Side-chain changes in a minibinder against a GlcG-related protein

The target was an adenosylcobalamin biosynthesis, GlcG-related protein from Pseudomonadota, possibly one domain of it: MLKQSLKSLLVASGLVVAMAPVANAQSLTVDVPRLTLEVNNKIAMETIKACEAKGIPVSVTVVDRNGIIMVQMRDSMAPPVSLPISQKKAYTAVMFNANGSQLVSQAAGALPTLGEGLAFMAGSVTISAGGRLFGAVGVSGAPGGDIDEECAVAGVEAVQMDLEMM

The starting design was a 78-residue minibinder: MDEFEILMEEFEKFAEKKGGEVNSKEELLEFVKEFSKKNPDSKYLIISFLEYYALTNPSKFDYDEIEEVKQEFLKSQQ

Predicted structure:
Amino acid sequence: MLKQSLKSLLVASGLVVAMAPVANAQSLTVDVPRLTLEVNNKIAMETIKACEAKGIPVSVTVVDRNGIIMVQMRDSMAPPVSLPISQKKAYTAVMFNANGSQLVSQAAGALPTLGEGLAFMAGSVTISAGGRLFGAVGVSGAPGGDIDEECAVAGVEAVQMDLEMM
Amino acid sequence: MDEFEILMEEFEKFAEKKGGEVNSKEELLEFVKEFSKKNPDSKYLIISFLEYYALTNPSKFDYDEIEEVKQEFLKSQQ
Repeated sequence: MLKQSLKSLLVASGLVVAMAPVANAQSLTVDVPRLTLEVNNKIAMETIKACEAKGIPVSVTVVDRNGIIMVQMRDSMAPPVSLPISQKKAYTAVMFNANGSQLVSQAAGALPTLGEGLAFMAGSVTISAGGRLFGAVGVSGAPGGDIDEECAVAGVEAVQMDLEMM
Repeated sequence: MDEFEILMEEFEKFAEKKGGEVNSKEELLEFVKEFSKKNPDSKYLIISFLEYYALTNPSKFDYDEIEEVKQEFLKSQQ
């Protein structure tokens, strides 16, 4: 009979399952570049200098992309309470990836009630280059939050060319 | 006691005279003007207090209201 023919047919019908190519393994990690302390410190110092040129003593906080403090500076005449305020401004800017002036409309909503660590007010600037967020700088002590933010802009601009050419 | 702690103690006394809390921009402005008269060279401390107050009392005053108080105070100084 047919037992050999049946076995030959099964073998001939080819149980070779075409294996789809295994997709390239995706990386399980990402590289996260960080600005050096020297760059963060220059941003803070140039920010304070910009406000000093206006006759305004301020506090400045520079945070990394996780909102962790890299540098804090207080002008000798800036009230000590301006220092933690500058931190909250910097933290909020980096967490929402927006300058403080762009976040002012959020101050009237529910977002200020999310926690004590947030400040939805003008006076902070994100530090970005090449489509990448590196951190933010926050400023407190000027007569207006718009003036605080002008000083922060000047501080970031002091390093912006170098950041773009990395 | 630092200058901000002194300001906060004076603010608490002011609030007590107003029935336990400050409920209007006009009352907040009244306080900072009174404090400024008693404490020369307190302009920057008062500005920082107003920002602090906005952050710690978001349900009472929003940022725009606090900015208004800040600007009216600054006008009253010069």

The target site combined loop residues, including Pro57, Pro79 and Pro143, with helical residues such as Val81 and Lys89, and Ser140 on a strand. The binder met it mainly through its third and fourth helices. All structures were computed, so every binding effect described here is a prediction rather than a measurement.

1. The first change was F4Q. Predicted affinity for the target worsened. Phe4, in the binder's first helix, had packed against target Val81, and with glutamine the complex could not be modelled reliably. A polar amide was probably a poor substitute for a ring beside this nonpolar residue.

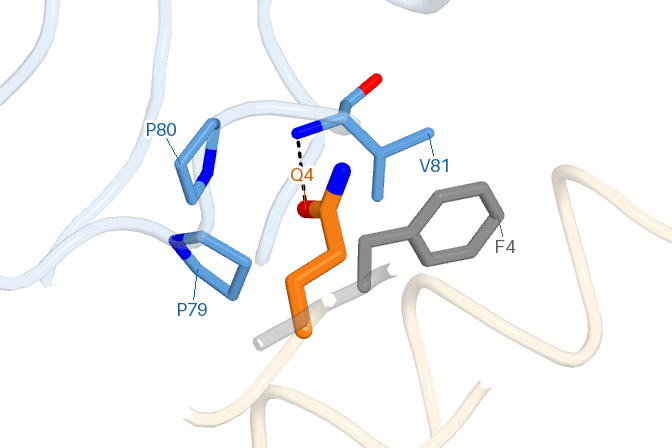
F4Q near target Pro79, Pro80 and Val81, with the old side chain gray, the new one orange and target residues blue. In every panel, a dashed line is a polar contact in that particular model; a bond that most other predictions lack is treated as absent in the text.

2. Variant E51P registered a large fall in predicted affinity. In the binder's third helix, Glu51 had formed a salt bridge with target Lys89 and a hydrogen bond to Ser140, despite the like charge of nearby Asp148. No dependable binding arrangement emerged. Proline can make neither interaction and tends to distort helices, so either effect could have been responsible.

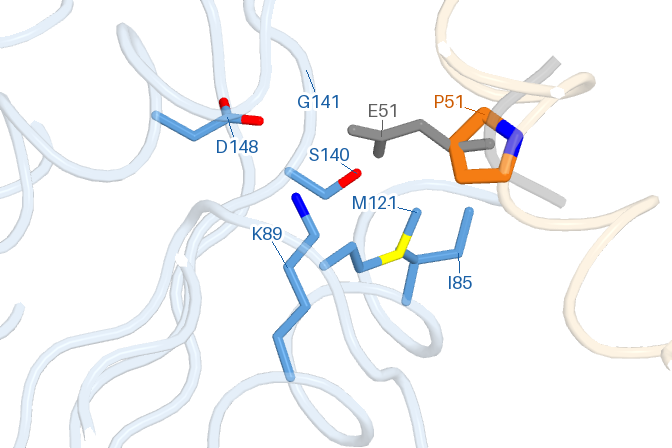
E51P with target Lys89, Ser140 and Asp148.

3. For Q71K, the prediction was that binding went up. Gln71, in the binder's fourth helix, had hydrogen-bonded to the backbone of target Pro143, whereas lysine made no lasting contact with the target. The bond was evidently dispensable, although the contacts did not explain the gain. This variant became the current lead.

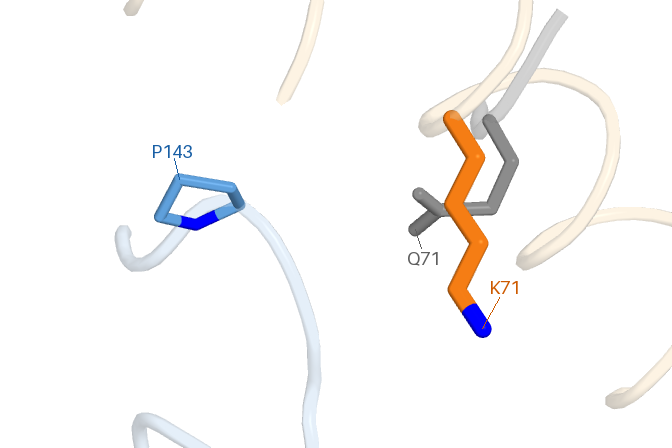
Q71K beside target Pro143.

4. Introducing F4A was predicted to lower binding sharply. Alanine removed the ring that had rested on target Val81, and the binder's placement became uncertain. Together with the glutamine result, this suggested that the position needed nonpolar bulk, which a methyl group could not supply.

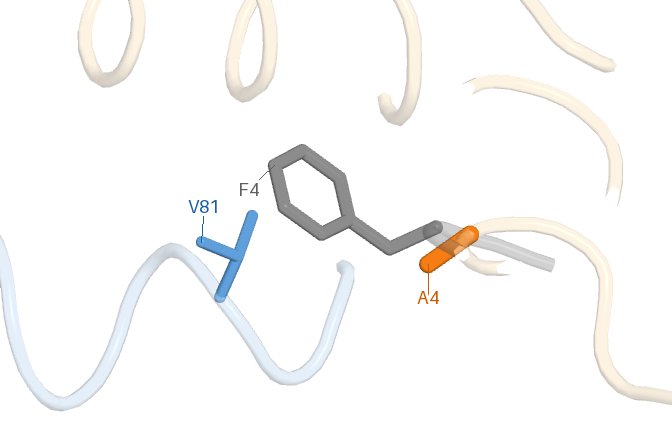
F4A beside target Val81.

5. The S24T+Y44W variant, compared with the current lead, was expected to bind far more tightly. Binder residue 24, in a loop, had no stable target contact before or after. In the third helix, Tyr44 had hydrogen-bonded to the backbone of target Gly55 and packed on Pro57 and Pro79. Tryptophan gave up that bond, kept both prolines and also reached Ile56 and Pro143, while binder Pro58 lost contact with target Pro112. The broader ring plausibly suited these proline-rich loops, but the two changes were not separated. Both were carried forward.

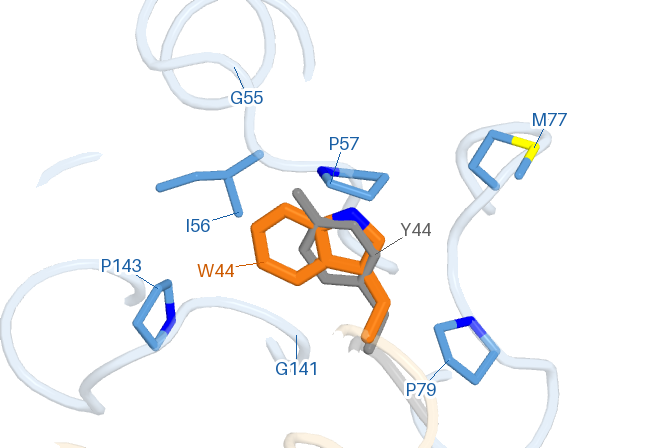
Y44W among target Gly55, Ile56, Pro57, Pro79 and Pro143.

6. The effect of I47K on modelled binding was a large reduction. Ile47, in the binder's third helix, had packed against target Pro143, and the lysine variant found no convincing position on the target. Replacing a branched hydrocarbon with a charged chain probably spoiled this packing, and may have brought a positive charge too near target Lys89.

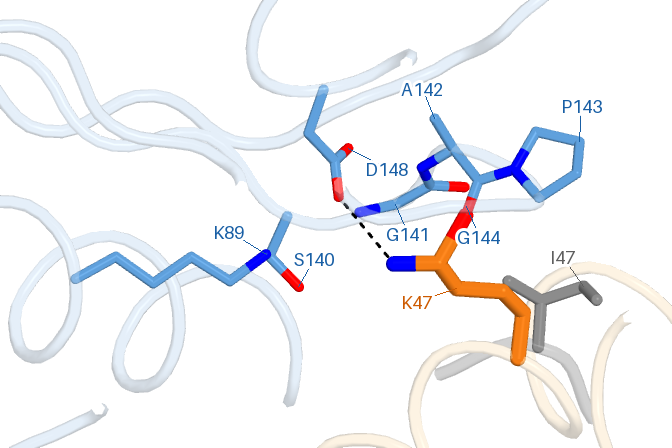
I47K with target Lys89, Pro143 and Asp148.

7. Next came W44M. Predicted affinity worsened greatly. Of the binder tryptophan's partners, target Ile56, Pro57, Pro79 and Pro143, methionine retained only Pro79. Elsewhere, binder Glu51 lost its packing on target Met121, while binder Pro58 and Tyr63 gained contacts with target Pro112 and Ala122. Hydrophobicity alone seemed insufficient at position 44, since a slender, flexible chain could not span the loops as the flat ring had.

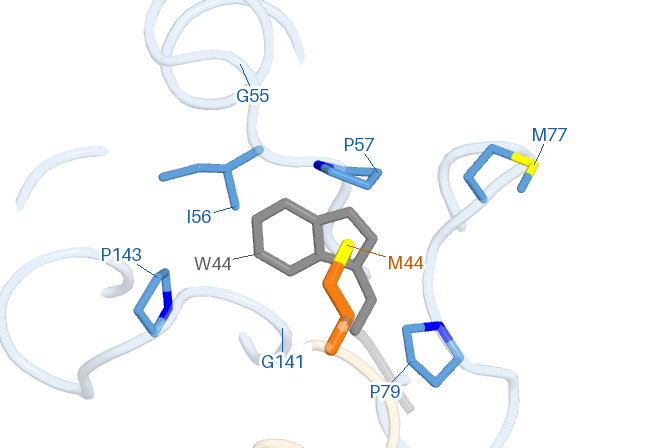
W44M among target Ile56, Pro57, Pro79 and Pro143.

8. Variant W44Y+K70I showed a steep drop in computed affinity. Binder Tyr44 recovered its hydrogen bond to target Gly55 and kept Pro57 and Pro79, but lost Ile56 and Pro143. In the fourth helix, Lys70 had only grazed target Ala142 and Pro143, whereas isoleucine packed on Pro143. Binder Tyr63 also gained a hydrogen bond to the backbone of target Gly145. The result was consistent with a preference for tryptophan, although Ile70 may have shared the blame.

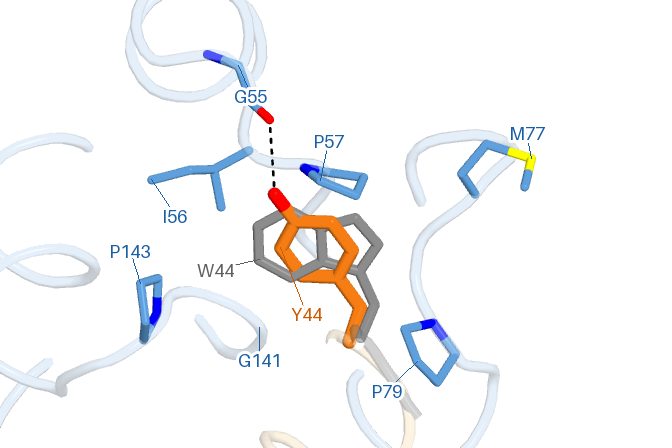
W44Y among target Gly55, Ile56, Pro57, Pro79 and Pro143.

9. For L55F, the prediction was that binding went down. Leu55, in the binder's third helix, had packed on target Ala119 in the current lead. Phenylalanine added Lys88, Glu116 and Leu118, and binder Tyr63 gained contact with target Ala122. Touching more residues did not help, perhaps because the rigid ring fitted less comfortably than leucine.

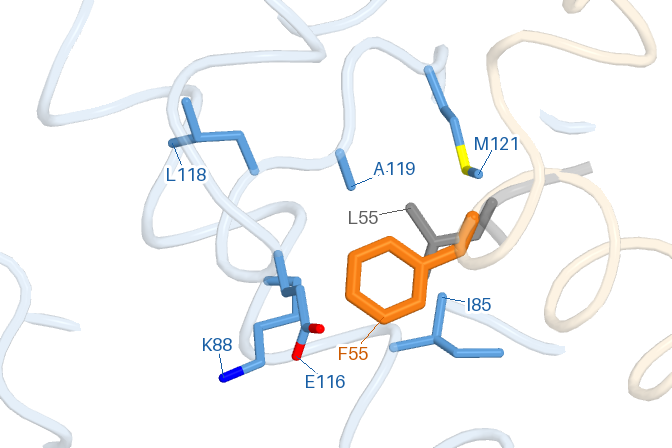
L55F with target Lys88, Glu116, Leu118 and Ala119.

10. Introducing L55E was predicted to weaken binding substantially. Like the binder's leucine, glutamate touched target Ala119, and it also packed against Lys88 and formed a salt bridge with it. Binder Pro58 and Glu67 gained contacts with target Pro112 and Gly144. The cost of placing a carboxylate on a largely nonpolar patch probably outweighed the new charge pair.

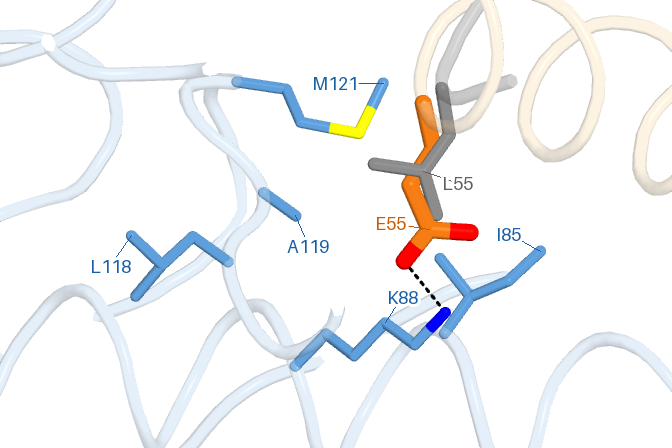
L55E with target Ile85, Lys88, Ala119 and Met121.

11. One would have expected the S48D variant to bind far more weakly than the current lead. Ser48, in the binder's third helix, had sat against target Pro79, and aspartate touched both Pro79 and Val81. Neither neighbor could balance its charge, so the larger side chain likely shed water without compensation.

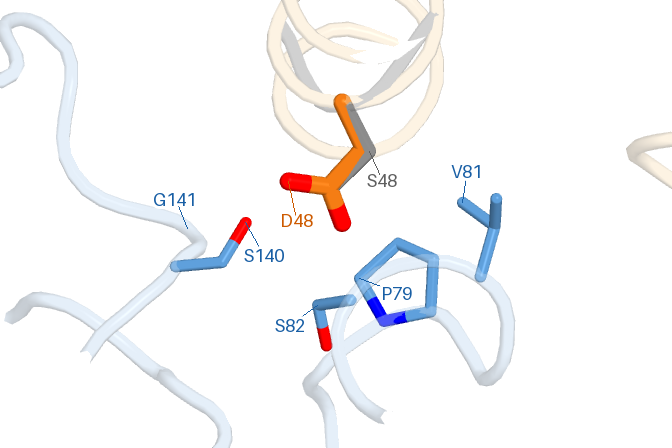
S48D near target Pro79 and Val81.

12. With L74V, modelled binding improved relative to the current lead. Leu74, in the binder's fourth helix, had packed on target Pro143, which the shorter valine only brushed. Binder Lys70 now packed against that proline, while Trp44 no longer did. The smaller residue may have let the helix settle differently against the loop, though the contacts offered no clear explanation. The change was kept.

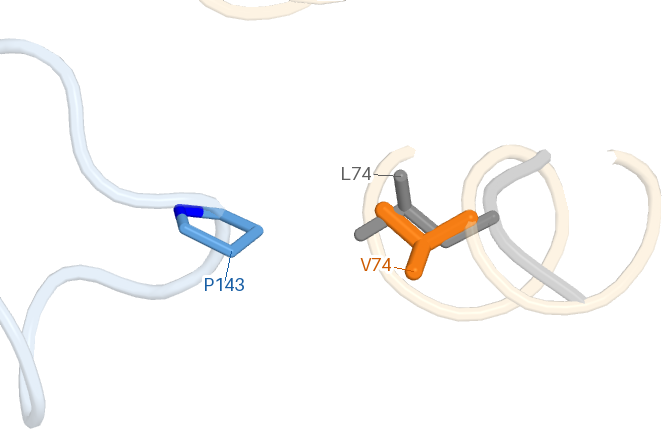
L74V beside target Pro143.

13. The changes F4V+E67I were made together. Predicted affinity worsened markedly. Binder Phe4 had packed on target Val81, while Glu67, in the fourth helix, had hydrogen-bonded to the backbone of target Gly145, close to the like-charged Asp146. The complex could no longer be modelled with confidence. Valine removed bulk, as alanine had, and isoleucine could not make the hydrogen bond, so either might explain the loss.

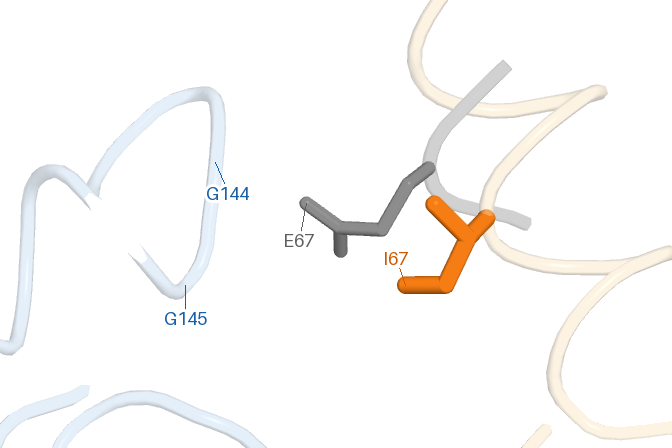
E67I near target Gly144 and Gly145.

14. Variant E51Y+L55Y came out far lower in predicted affinity. Binder Glu51 had bonded with target Lys89 and Ser140 and packed on Ile85 and Met121, while Leu55 had lain against Lys88, Ala119 and Met121. No reliable docked structure resulted. Losing the salt bridge and crowding two rings onto adjacent helical turns were both plausible causes.

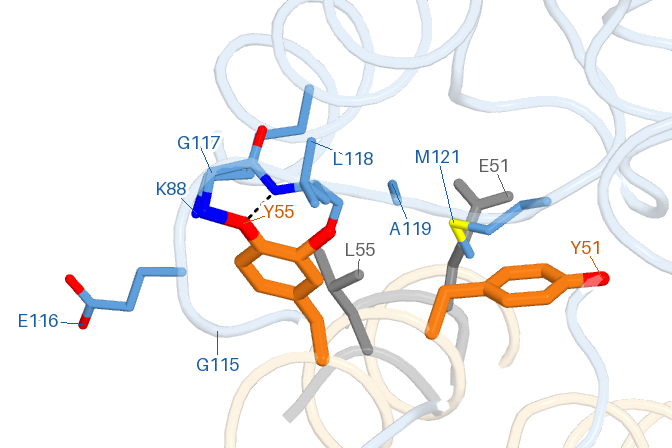
E51Y+L55Y with target Lys88, Leu118, Ala119 and Met121.

15. For K70L, computed binding was down. The binder's lysine and its replacement both packed on target Pro143, so the contacts did not account for the difference. Lysine may have been better suited because its hydrocarbon stem can lie against proline while its charged tip stays in water.

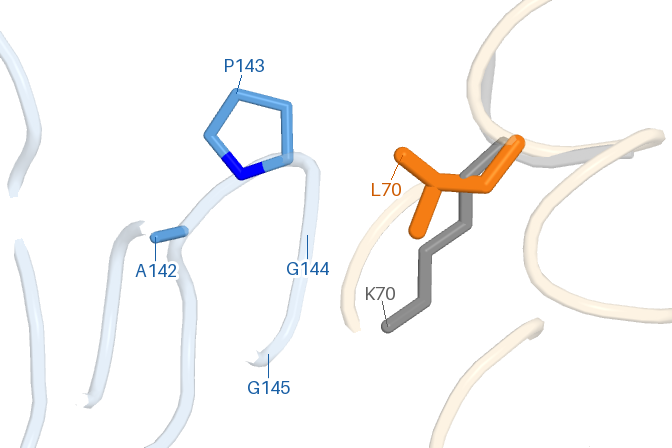
K70L with target Ala142, Pro143 and Gly144.

The best design was variant 12, carrying S24T+Y44W+Q71K+L74V. It had a confidently modelled interface and was predicted to bind far better than the starting design: MDEFEILMEEFEKFAEKKGGEVNTKEELLEFVKEFSKKNPDSKWLIISFLEYYALTNPSKFDYDEIEEVKKEFVKSQQ

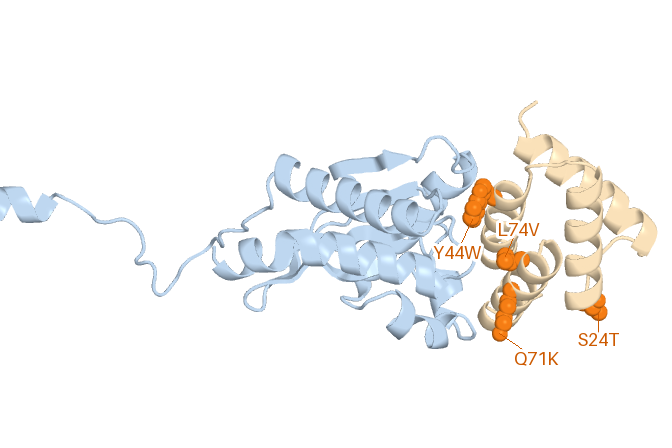
The final complex, with the target pale blue, the binder pale orange and side chains that differ from the start shown as orange spheres.

For this target, the predictions favored well-fitted nonpolar packing around a charged anchor. They preferred a broad ring, tryptophan, at binder position 44 over target Ile56, Pro57 and Pro79, and phenylalanine at position 4 against Val81. Along the third helix, they favored isoleucine at 47 against Pro143, a small uncharged serine at 48 beside Pro79, glutamate at 51 for Lys89 and Ser140, and leucine at 55 against Ala119. Near target Pro143, they favored lysine at binder positions 70 and 71 and the smaller valine at 74. Binder Tyr52, Tyr63 and Glu67 also contacted the target but were never changed alone.

The predictions argued against shrinking the aromatic residues at 4 and 44, putting charges at 47, 48 or 55, enlarging residue 55, and placing proline at 51. An added contact, even a salt bridge, was no guarantee of better predicted binding.